The target was cell division protein DivIVA from Paenibacillus.

Target sequence: MAKRYFTVEEANGLLPAVQDQISGLKEIKKKFEDKYAELREKRQAVRRLGGKEAYDPLFELECDLEFLQIEARGMIQHFYHQGIELKDIDSGLVDFPSILGGEEVLLCWRSGEERIGYYHSRQDGYTGRKPLPGD

Starting minibinder sequence: NESIFEYVKKNYPDIYEEFLEFLDRVLKAIPKGFYPKFLELIEKKLEESLKKQKDPELQAMIELQIKVVKYLQKKYENQ

The two are predicted to dock like this:
């Protein structure tokens, strides 16, 4: 994939779509966690009963979990294909590669922020992020 | 001629292949009499995801997966 750089304006324009994609990933993660807990509980019940046989009641849950993983990987790979770096699903943290003042930087946005207001170097990361110039 | 499906295969080959491998593993693991029920369940999950999806590329990915499932449904219809 070709490396992509965003202006602040381009990145801000993408935020509604990015928020929707993050919300979708959070839903898939929640579904996965719930079904995984259900699978663990049912595996324990099967062990206690000495359960066995051709028809496996756990099979559908295992298929559901694998399908959710494929779906999530597709959405995550879509971030990379757009050139957007997804850093953390739970907090909704993304970086947009950019160039400011002739230097490569990452425009930094976290879910809940109205607009892109920060940037950092790849080395400094989120904890070292600085306000964008000009208000 | 670059269809949106050819674009998806070129740009998301690992995801496309994982989905095909997933279907193959499941079908090999169940009796053929259960194929229509399983394929219907997967189609319904894909259609629900498509309805919620707003991104054109992710929509195309789901639509390609649905085409694969419908092809298999027709293949096993007379079994």
């Amino acid at each position: 994939m070709a490396k992509r750089y965003f202006t602040v304006e381009e990145a801000n324009g993408l935020l509604p779509a990015v928020q929707d994609q993050i919300s979708g990933l959070k839903e898939i993660k929640k579904k996965f966690e719930d079904k995984y807990a259900e699978l663990r509980e049912k595996r324990q019940a099967v062990r206690r009963l000495g359960g066995k046989e051709a028809y496996d009641p756990l099979f559908e849950l295992e298929c559901d979990l694998e399908f959710l993983q494929i779906e999530a990987r597709g959405m995550i790979q879509h971030f990379y294909h757009q050139g957007i770096e997804l850093k953390d699903i739970d907090s909704g943290l993304v970086d947009f590669p950019s160039i400011l003042g002739g230097e490569e930087v990452l425009l930094c946005w976290r879910s809940g922020e109205e607009r892109i207001g920060y940037y950092h170097s790849r080395q400094d990361g989120y904890t070292g992020r600085k306000p964008l110039p000009g208000d | 001629n670059e269809s949106i499906f050819e674009y998806v295969k070129k740009n998301y080959p690992d995801i496309y292949e994982e989905f095909l491998e997933f279907l193959d593993r499941v079908l090999k693991a169940i009796p053929k009499g259960f194929y229509p029920k399983f394929l219907e369940l997967i189609e319904k999950k894909l259609e629900e995801s498509l309805k919620k999806q707003k991104d054109p590329e992710l929509q195309a990915m789901i639509e390609l997966q649905i085409k694969v499932v419908k092809y298999l449904q027709k293949k096993y219809e007379n079994q």

All structures and binding changes described here were computed predictions, not experimental observations.

## Mutant 1: Glu57→Ser/Leu58→Gln

The predicted effect of Glu57→Ser/Leu58→Gln was strongly negative. In the starting binder, Glu57 hydrogen-bonded to target His78, and Leu58 lay against target Met75 and His78. The mutant could not be placed reliably on the target. Losing a hydrogen bond and a hydrophobic contact in one patch may have been responsible, but the two replacements could not be judged separately.

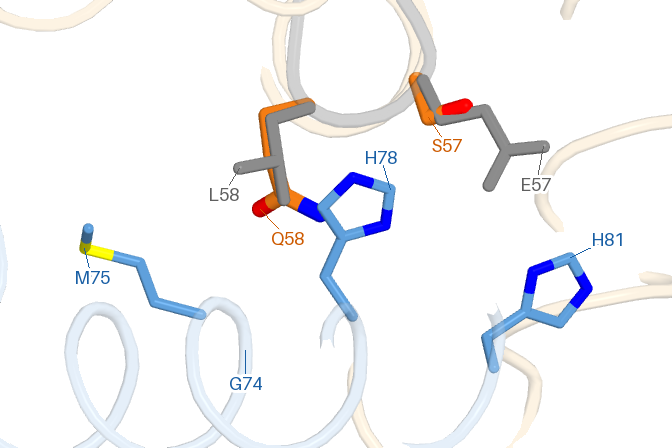
Glu57→Ser/Leu58→Gln near target Met75, His78 and His81, with old side chains gray, new ones orange and target residues blue. Only one of the repeated predictions is pictured each time, with dashes for its possible hydrogen bonds; the text goes by what most predictions agree on, which may be fewer bonds.

## Mutant 2: Lys45→Leu

Lys45→Leu ranked worse than the starting design. Lysine, in the binder's third helix, had formed a salt bridge with target Asp64 and rested on target Phe67. Leucine kept only the Phe67 contact, while binder Phe19 and Phe22 lost that ring and binder Ala29 left target Phe59. In this setting, nothing appeared to make up for the missing charge pair.

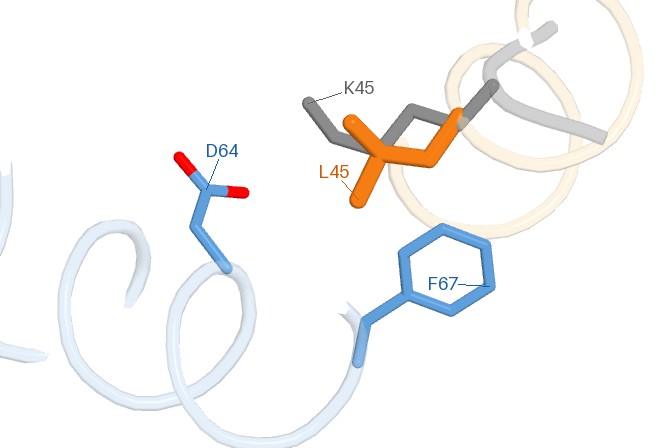
Lys45→Leu beside target Asp64 and Phe67.

## Mutant 3: Leu46→Phe

For Leu46→Phe, the predicted effect was negative. Both side chains touched target Phe67, so the larger ring gained no new partner. Binder Phe19 lost its own contact with Phe67, and binder Ala29 lost target Phe59. The added bulk may have disturbed the fit of neighboring side chains.

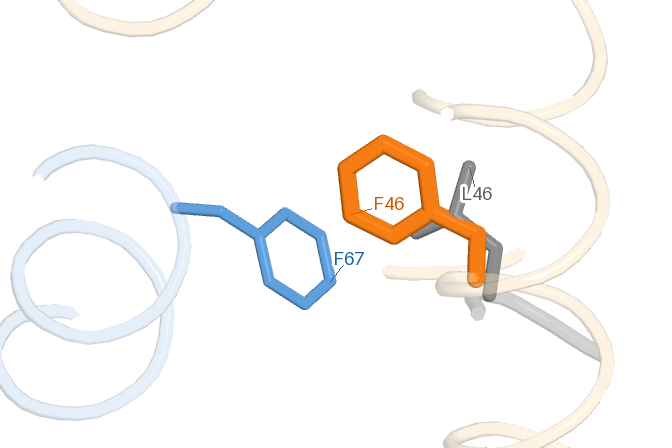
Leu46→Phe next to target Phe67.

## Mutant 4: Tyr12→Trp

The Tyr12→Trp mutant ranked worse. From a binder loop, tyrosine had nestled against target Gln77, His78 and His81 and hydrogen-bonded to His78. Tryptophan reached the same residues without that bond, suggesting that the tyrosine hydroxyl mattered. Binder Phe19 and Phe22 also came away from target Phe67, and binder Ala29 from target Phe59.

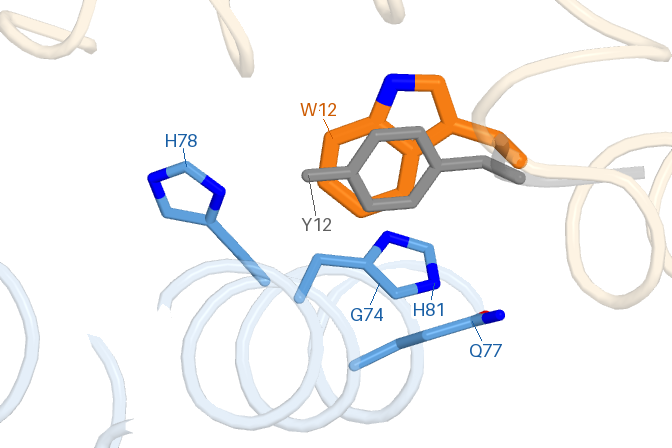
Tyr12→Trp among target Gln77, His78 and His81.

## Mutant 5: Asp55→Gly

Asp55→Gly had a negative predicted effect. The binder's loop aspartate had touched and hydrogen-bonded to target His78, whereas glycine made no lasting contact and may have loosened the loop. Binder Phe38 gained target Phe59 and binder Lys45 settled against target Asp64, but Phe19, Phe22 and Ala29 of the binder lost contacts with the target's phenylalanines.

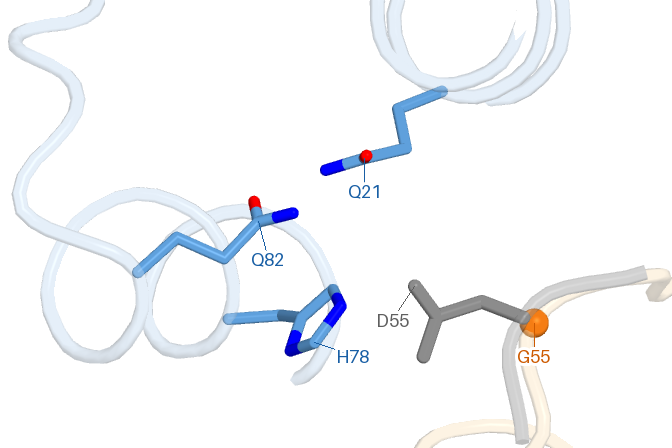
Asp55→Gly near target Gln21, His78 and Gln82.

## Mutant 6: Arg25→Tyr

With Arg25→Tyr, the design ranked worse. Arginine, in the binder's second helix, had made a salt bridge with target Glu66. The neutral tyrosine found no consistent partner, and binder Phe22 lost target Phe67. The acidic residue seemed better served by a long, positive side chain.

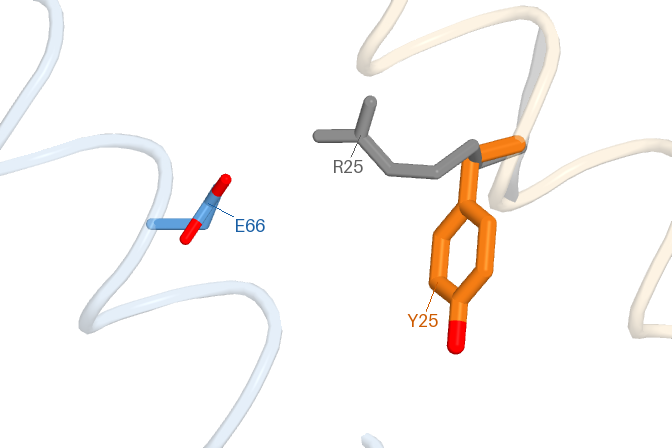
Arg25→Tyr opposite target Glu66.

## Mutant 7: Phe34→Tyr

The predicted effect of Phe34→Tyr was positive. Phenylalanine, in the binder's third helix, had no stable contact with the target, while tyrosine lay against Ala54 and Tyr55 in a target loop. The hydroxyl may have suited this partly polar edge, although no hydrogen bond appeared. Binder Ala29 lost target Phe59, showing that this contact could be spared. This mutant became the working design.

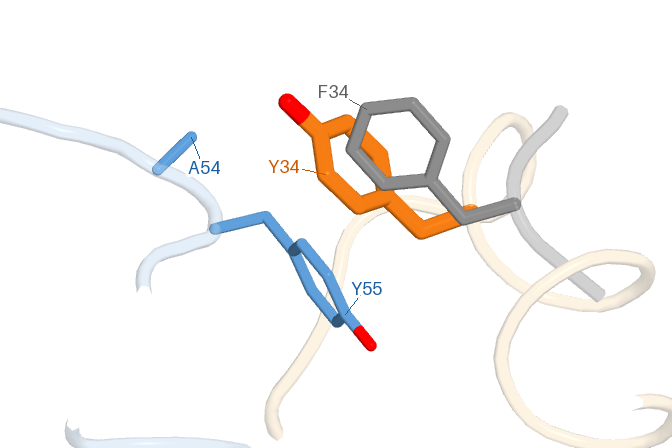
Phe34→Tyr beside target Ala54 and Tyr55.

## Mutant 8: Lys37→Leu

Lys37→Leu ranked worse than the working design. The binder's lysine had leaned on target Tyr55, and leucine did not hold that contact. Lysine's long, flexible chain can lie along an aromatic ring, which the shorter, branched leucine perhaps could not reach.

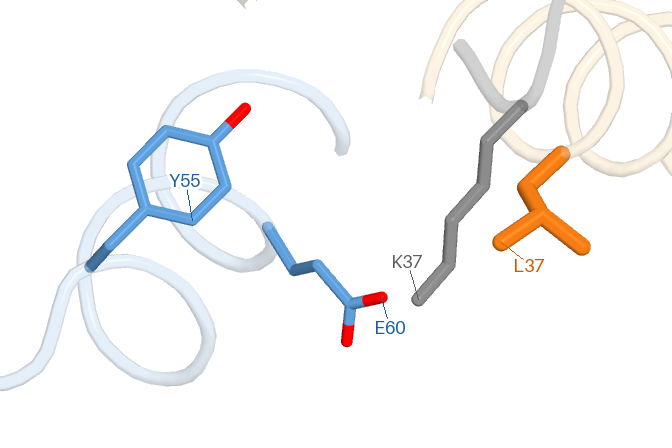
Lys37→Leu near target Tyr55 and Glu60.

## Mutant 9: Asp55→Gln/Gln65→Leu

The pair Asp55→Gln/Gln65→Leu ranked far worse. Glutamine at binder position 55 still touched target His78 but lacked aspartate's hydrogen bond. Binder Gln65 had only grazed target Ile70, and leucine made no regular contact. Binder Lys52 also lost its salt bridge to target Glu27, and binder Met61 left target Gly74. The result fitted a need for aspartate at 55, as with glycine earlier, though Leu65 may have contributed.

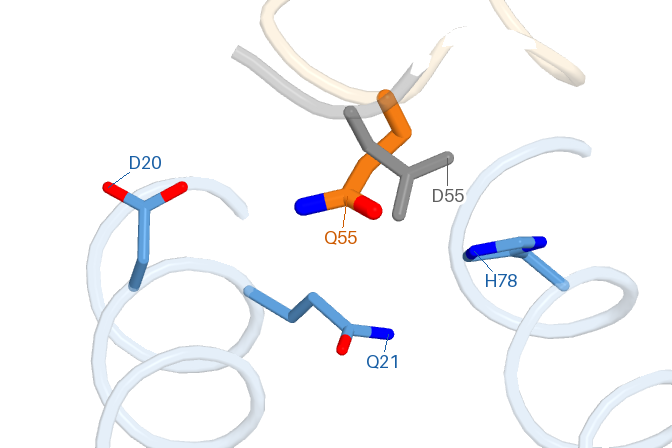
Asp55→Gln near target Asp20, Gln21 and His78.

## Mutant 10: Lys45→Ile

Lys45→Ile had a strongly negative predicted effect. Lysine had engaged target Asp64 and Phe67, but with isoleucine no dependable binding arrangement emerged. Isoleucine removed the charge, as leucine had, and also branches next to the backbone, which may have fitted this helical position poorly.

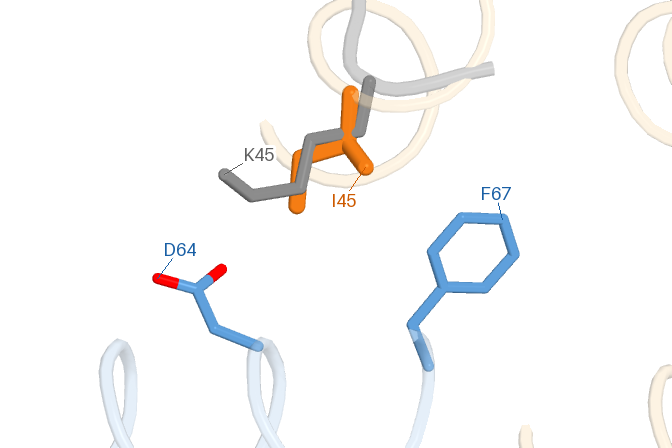
Lys45→Ile beside target Asp64 and Phe67.

## Mutant 11: Glu18→Lys

The design ranked worse after Glu18→Lys. Glutamate, in the binder's second helix, had rested on target Ile70 and formed a salt bridge with target Arg73. Lysine merely brushed Ile70. Giving up the charge pair with no other contact in return was a plausible cause.

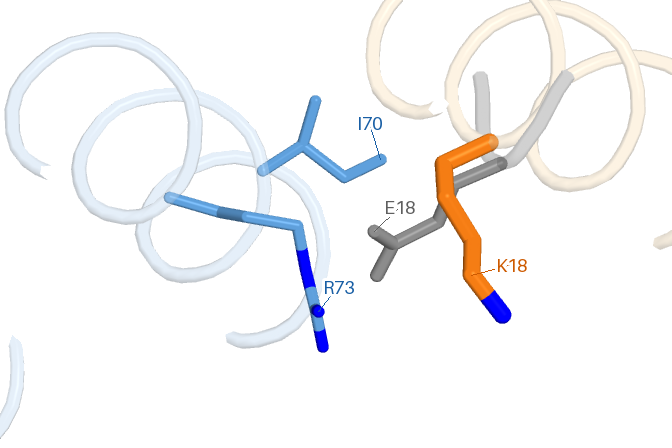
Glu18→Lys near target Ile70 and Arg73.

## Mutant 12: Ser49→Asp

For Ser49→Asp, the predicted effect was strongly negative. Serine, in the binder's third helix, had hydrogen-bonded to target Glu71. Aspartate instead put a negative charge close to that glutamate, probably turning a favorable interaction into repulsion.

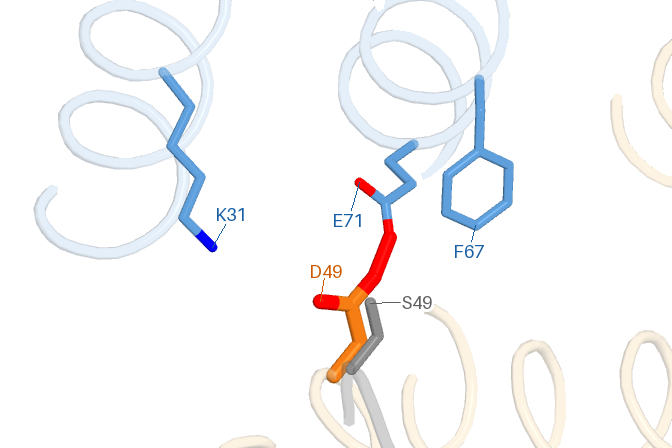
Ser49→Asp with target Lys31, Phe67 and Glu71.

## Mutant 13: Lys52→Ile/Glu57→Lys

Lys52→Ile/Glu57→Lys ranked far worse. Binder Lys52 had paired with target Glu27, despite the like charge of target Lys31 nearby, and isoleucine engaged neither. Binder Glu57 had touched target His78 and, in this working design, hydrogen-bonded to His81; lysine kept only the His78 contact. Either lost polar interaction, or both, could have caused the drop.

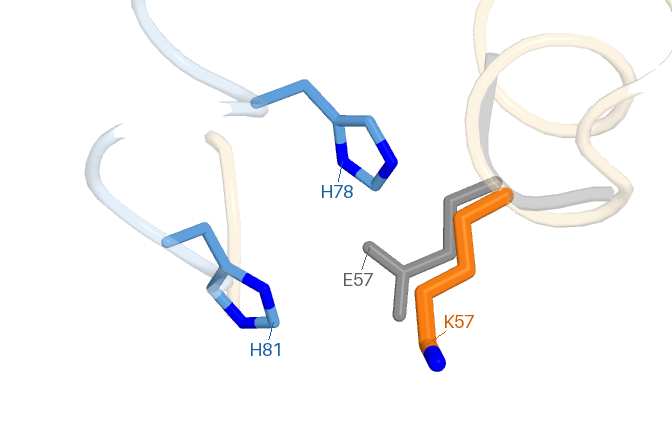
Glu57→Lys beside target His78 and His81.

## Mutant 14: Tyr7→Pro/Leu41→Tyr

The predicted effect of Tyr7→Pro/Leu41→Tyr was roughly neutral. Proline, in the binder's first helix, gave up tyrosine's contact with target His81. At binder position 41, leucine had only skimmed target Glu60, whereas tyrosine lay against target Asp64 and hydrogen-bonded to it. Binder Glu18 lost target Ile70. Gains and losses may have cancelled, and neither replacement was kept.

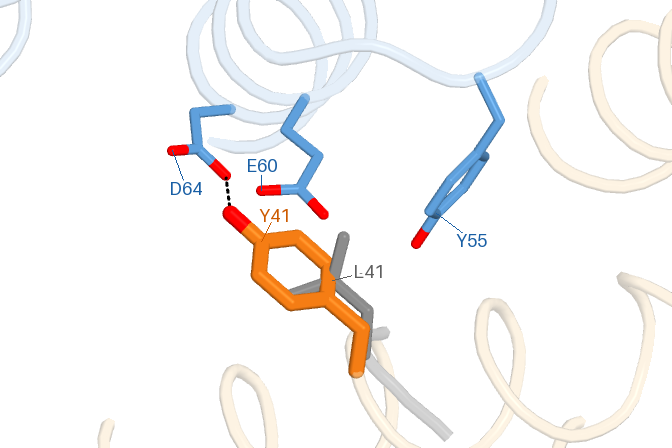
Leu41→Tyr near target Tyr55, Glu60 and Asp64.

## Mutant 15: Ala29→Lys/Leu41→Phe

Ala29→Lys/Leu41→Phe ranked better. Neither alanine nor lysine at binder position 29 made a persistent target contact. Phenylalanine at 41 lay against target Glu60 and Asp64, filling space that leucine had hardly reached. The contacts pointed toward the ring, but Lys29 could have helped by stabilizing the helix or adding charge, and neither was tried alone. Both entered the working design.

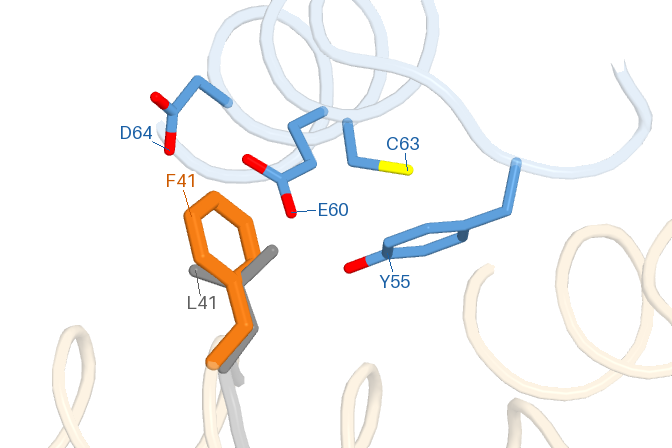
Leu41→Phe with target Tyr55, Glu60, Cys63 and Asp64.

## Mutant 16: Glu18→Arg

Glu18→Arg left the ranking about the same and was not kept. The binder lost glutamate's contact with target Ile70 and salt bridge with Arg73. Arginine lay against Arg73 despite their like charges. Arginine side chains can stack, which might explain why this reversal was tolerated when lysine was not, though the working design had also changed in between.

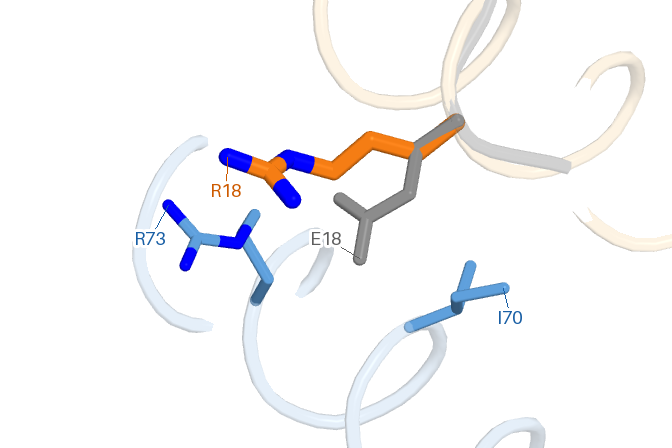
Glu18→Arg near target Ile70 and Arg73.

## Mutant 17: Ile15→Lys

The predicted effect of Ile15→Lys was strongly negative. Isoleucine, in the binder's second helix, had fitted against target Arg73 and Gly74, and lysine retained only Gly74. Binder Phe19 lost target Phe67, and binder Met61 lost Gly74. The surface left open by glycine probably suited a compact hydrophobic group better than a positive charge beside an arginine.

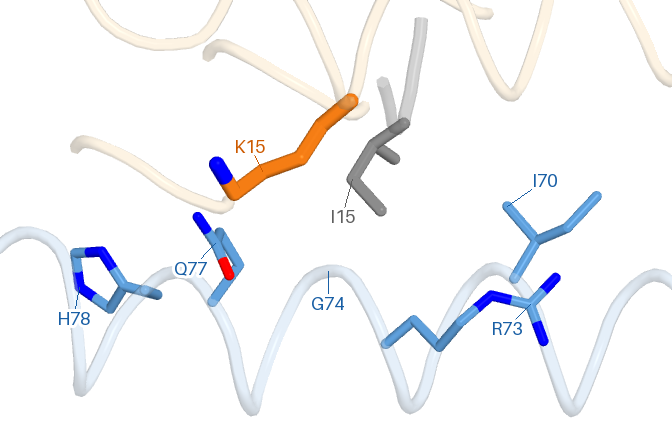
Ile15→Lys with target Arg73, Gly74 and neighboring residues.

## Mutant 18: Lys45→Leu

Lys45→Leu, made on the current working design, ranked better and was kept. Here the lysine had touched target Asp64 and Phe67 and formed a salt bridge with Asp64, but it also sat near the like charge of target Lys35. Leucine stayed against both Asp64 and Phe67 without that repulsion, and binder Ile30 and Phe38 gained contact with target Tyr55.

The same replacement had ranked worse in mutant 2, before the binder carried Lys29, Tyr34 and Phe41. Phe41, one helical turn away and also against Asp64, may have made the site more suitable for leucine, although its role was not isolated.

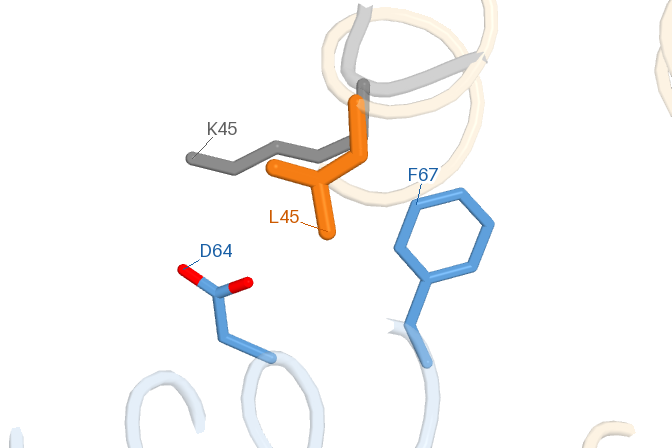
Lys45→Leu beside target Asp64 and Phe67.

## Mutant 19: Tyr12→Met

Tyr12→Met had a negative predicted effect. Methionine touched only target His81, giving up tyrosine's contacts with Gln77 and His78 and its hydrogen bond. Binder Asn11 lost its hydrogen bond to His81, and binder Ile15 and Phe22 lost target Arg73 and Cys63, respectively. Binder Phe38 gained target Phe59. Together with the tryptophan result, this suggested that both ring and hydroxyl were useful.

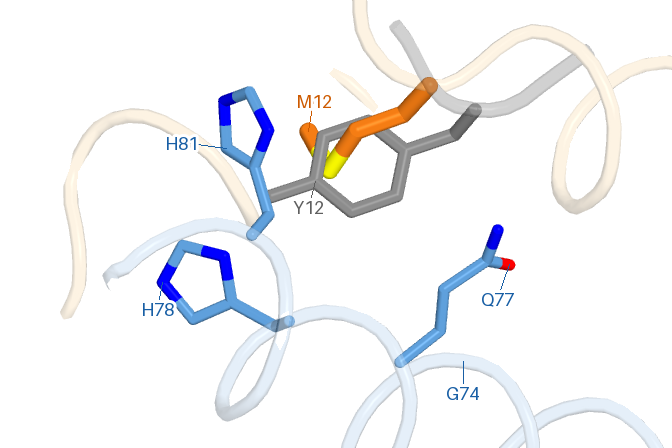
Tyr12→Met among target Gln77, His78 and His81.

## Final design and target preferences

The best design overall was mutant 18, carrying Ala29→Lys/Phe34→Tyr/Leu41→Phe/Lys45→Leu. It ranked far better than the start, and its interface was predicted with confidence.

Final minibinder sequence: NESIFEYVKKNYPDIYEEFLEFLDRVLKKIPKGYYPKFLEFIEKLLEESLKKQKDPELQAMIELQIKVVKYLQKKYENQ

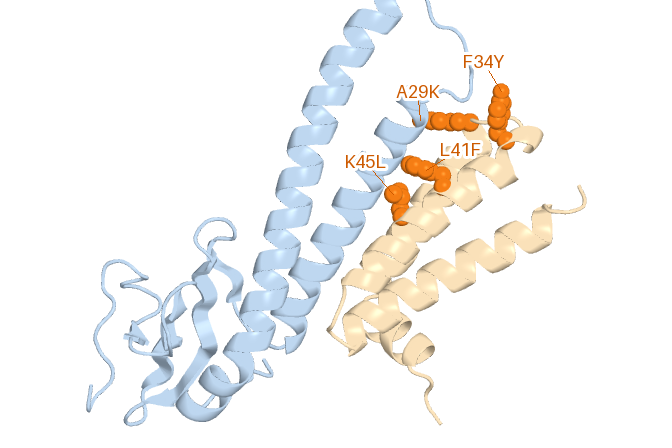
The whole final complex, with the target pale blue, the binder pale orange and side chains that differ from the start as orange spheres.

The predictions favored hydrophobic coverage of the target helix from Phe59 to Met75. Binder Phe19, Leu45 and Leu46 surrounded target Phe67, while binder Phe22 and Val26 met target Cys63, and binder Ile15, Leu58 and Met61 covered the area around target Gly74 and Met75. Toward the target's Tyr55 loop, the favored binder had tyrosine at 34 and lysine at 37, supported by Ile30 and Phe38. Phenylalanine at 41, introduced with Lys29, filled the space by target Glu60 and Asp64. Leucine at 45 was favored only once those replacements and Tyr34 were present.

The predictions also favored well-matched polar partners. Target His78 took hydrogen bonds from binder Tyr12 and Asp55, with Glu57 alongside, and target Glu71 suited the small hydroxyl of binder Ser49. Binder Arg25 paired with target Glu66, and binder Lys52 and Lys54 with target Glu27 and Asp20, though those lysines were never tested alone. Opposite target Arg73, binder position 18 accepted glutamate or arginine.

They disfavored a negative charge at binder position 49, lysine at 15 or 18, isoleucine at 45, extra bulk at 46, tyrosine at 25, leucine at 37, and replacements that removed the hydrogen bonds of Tyr12 or Asp55 to target His78.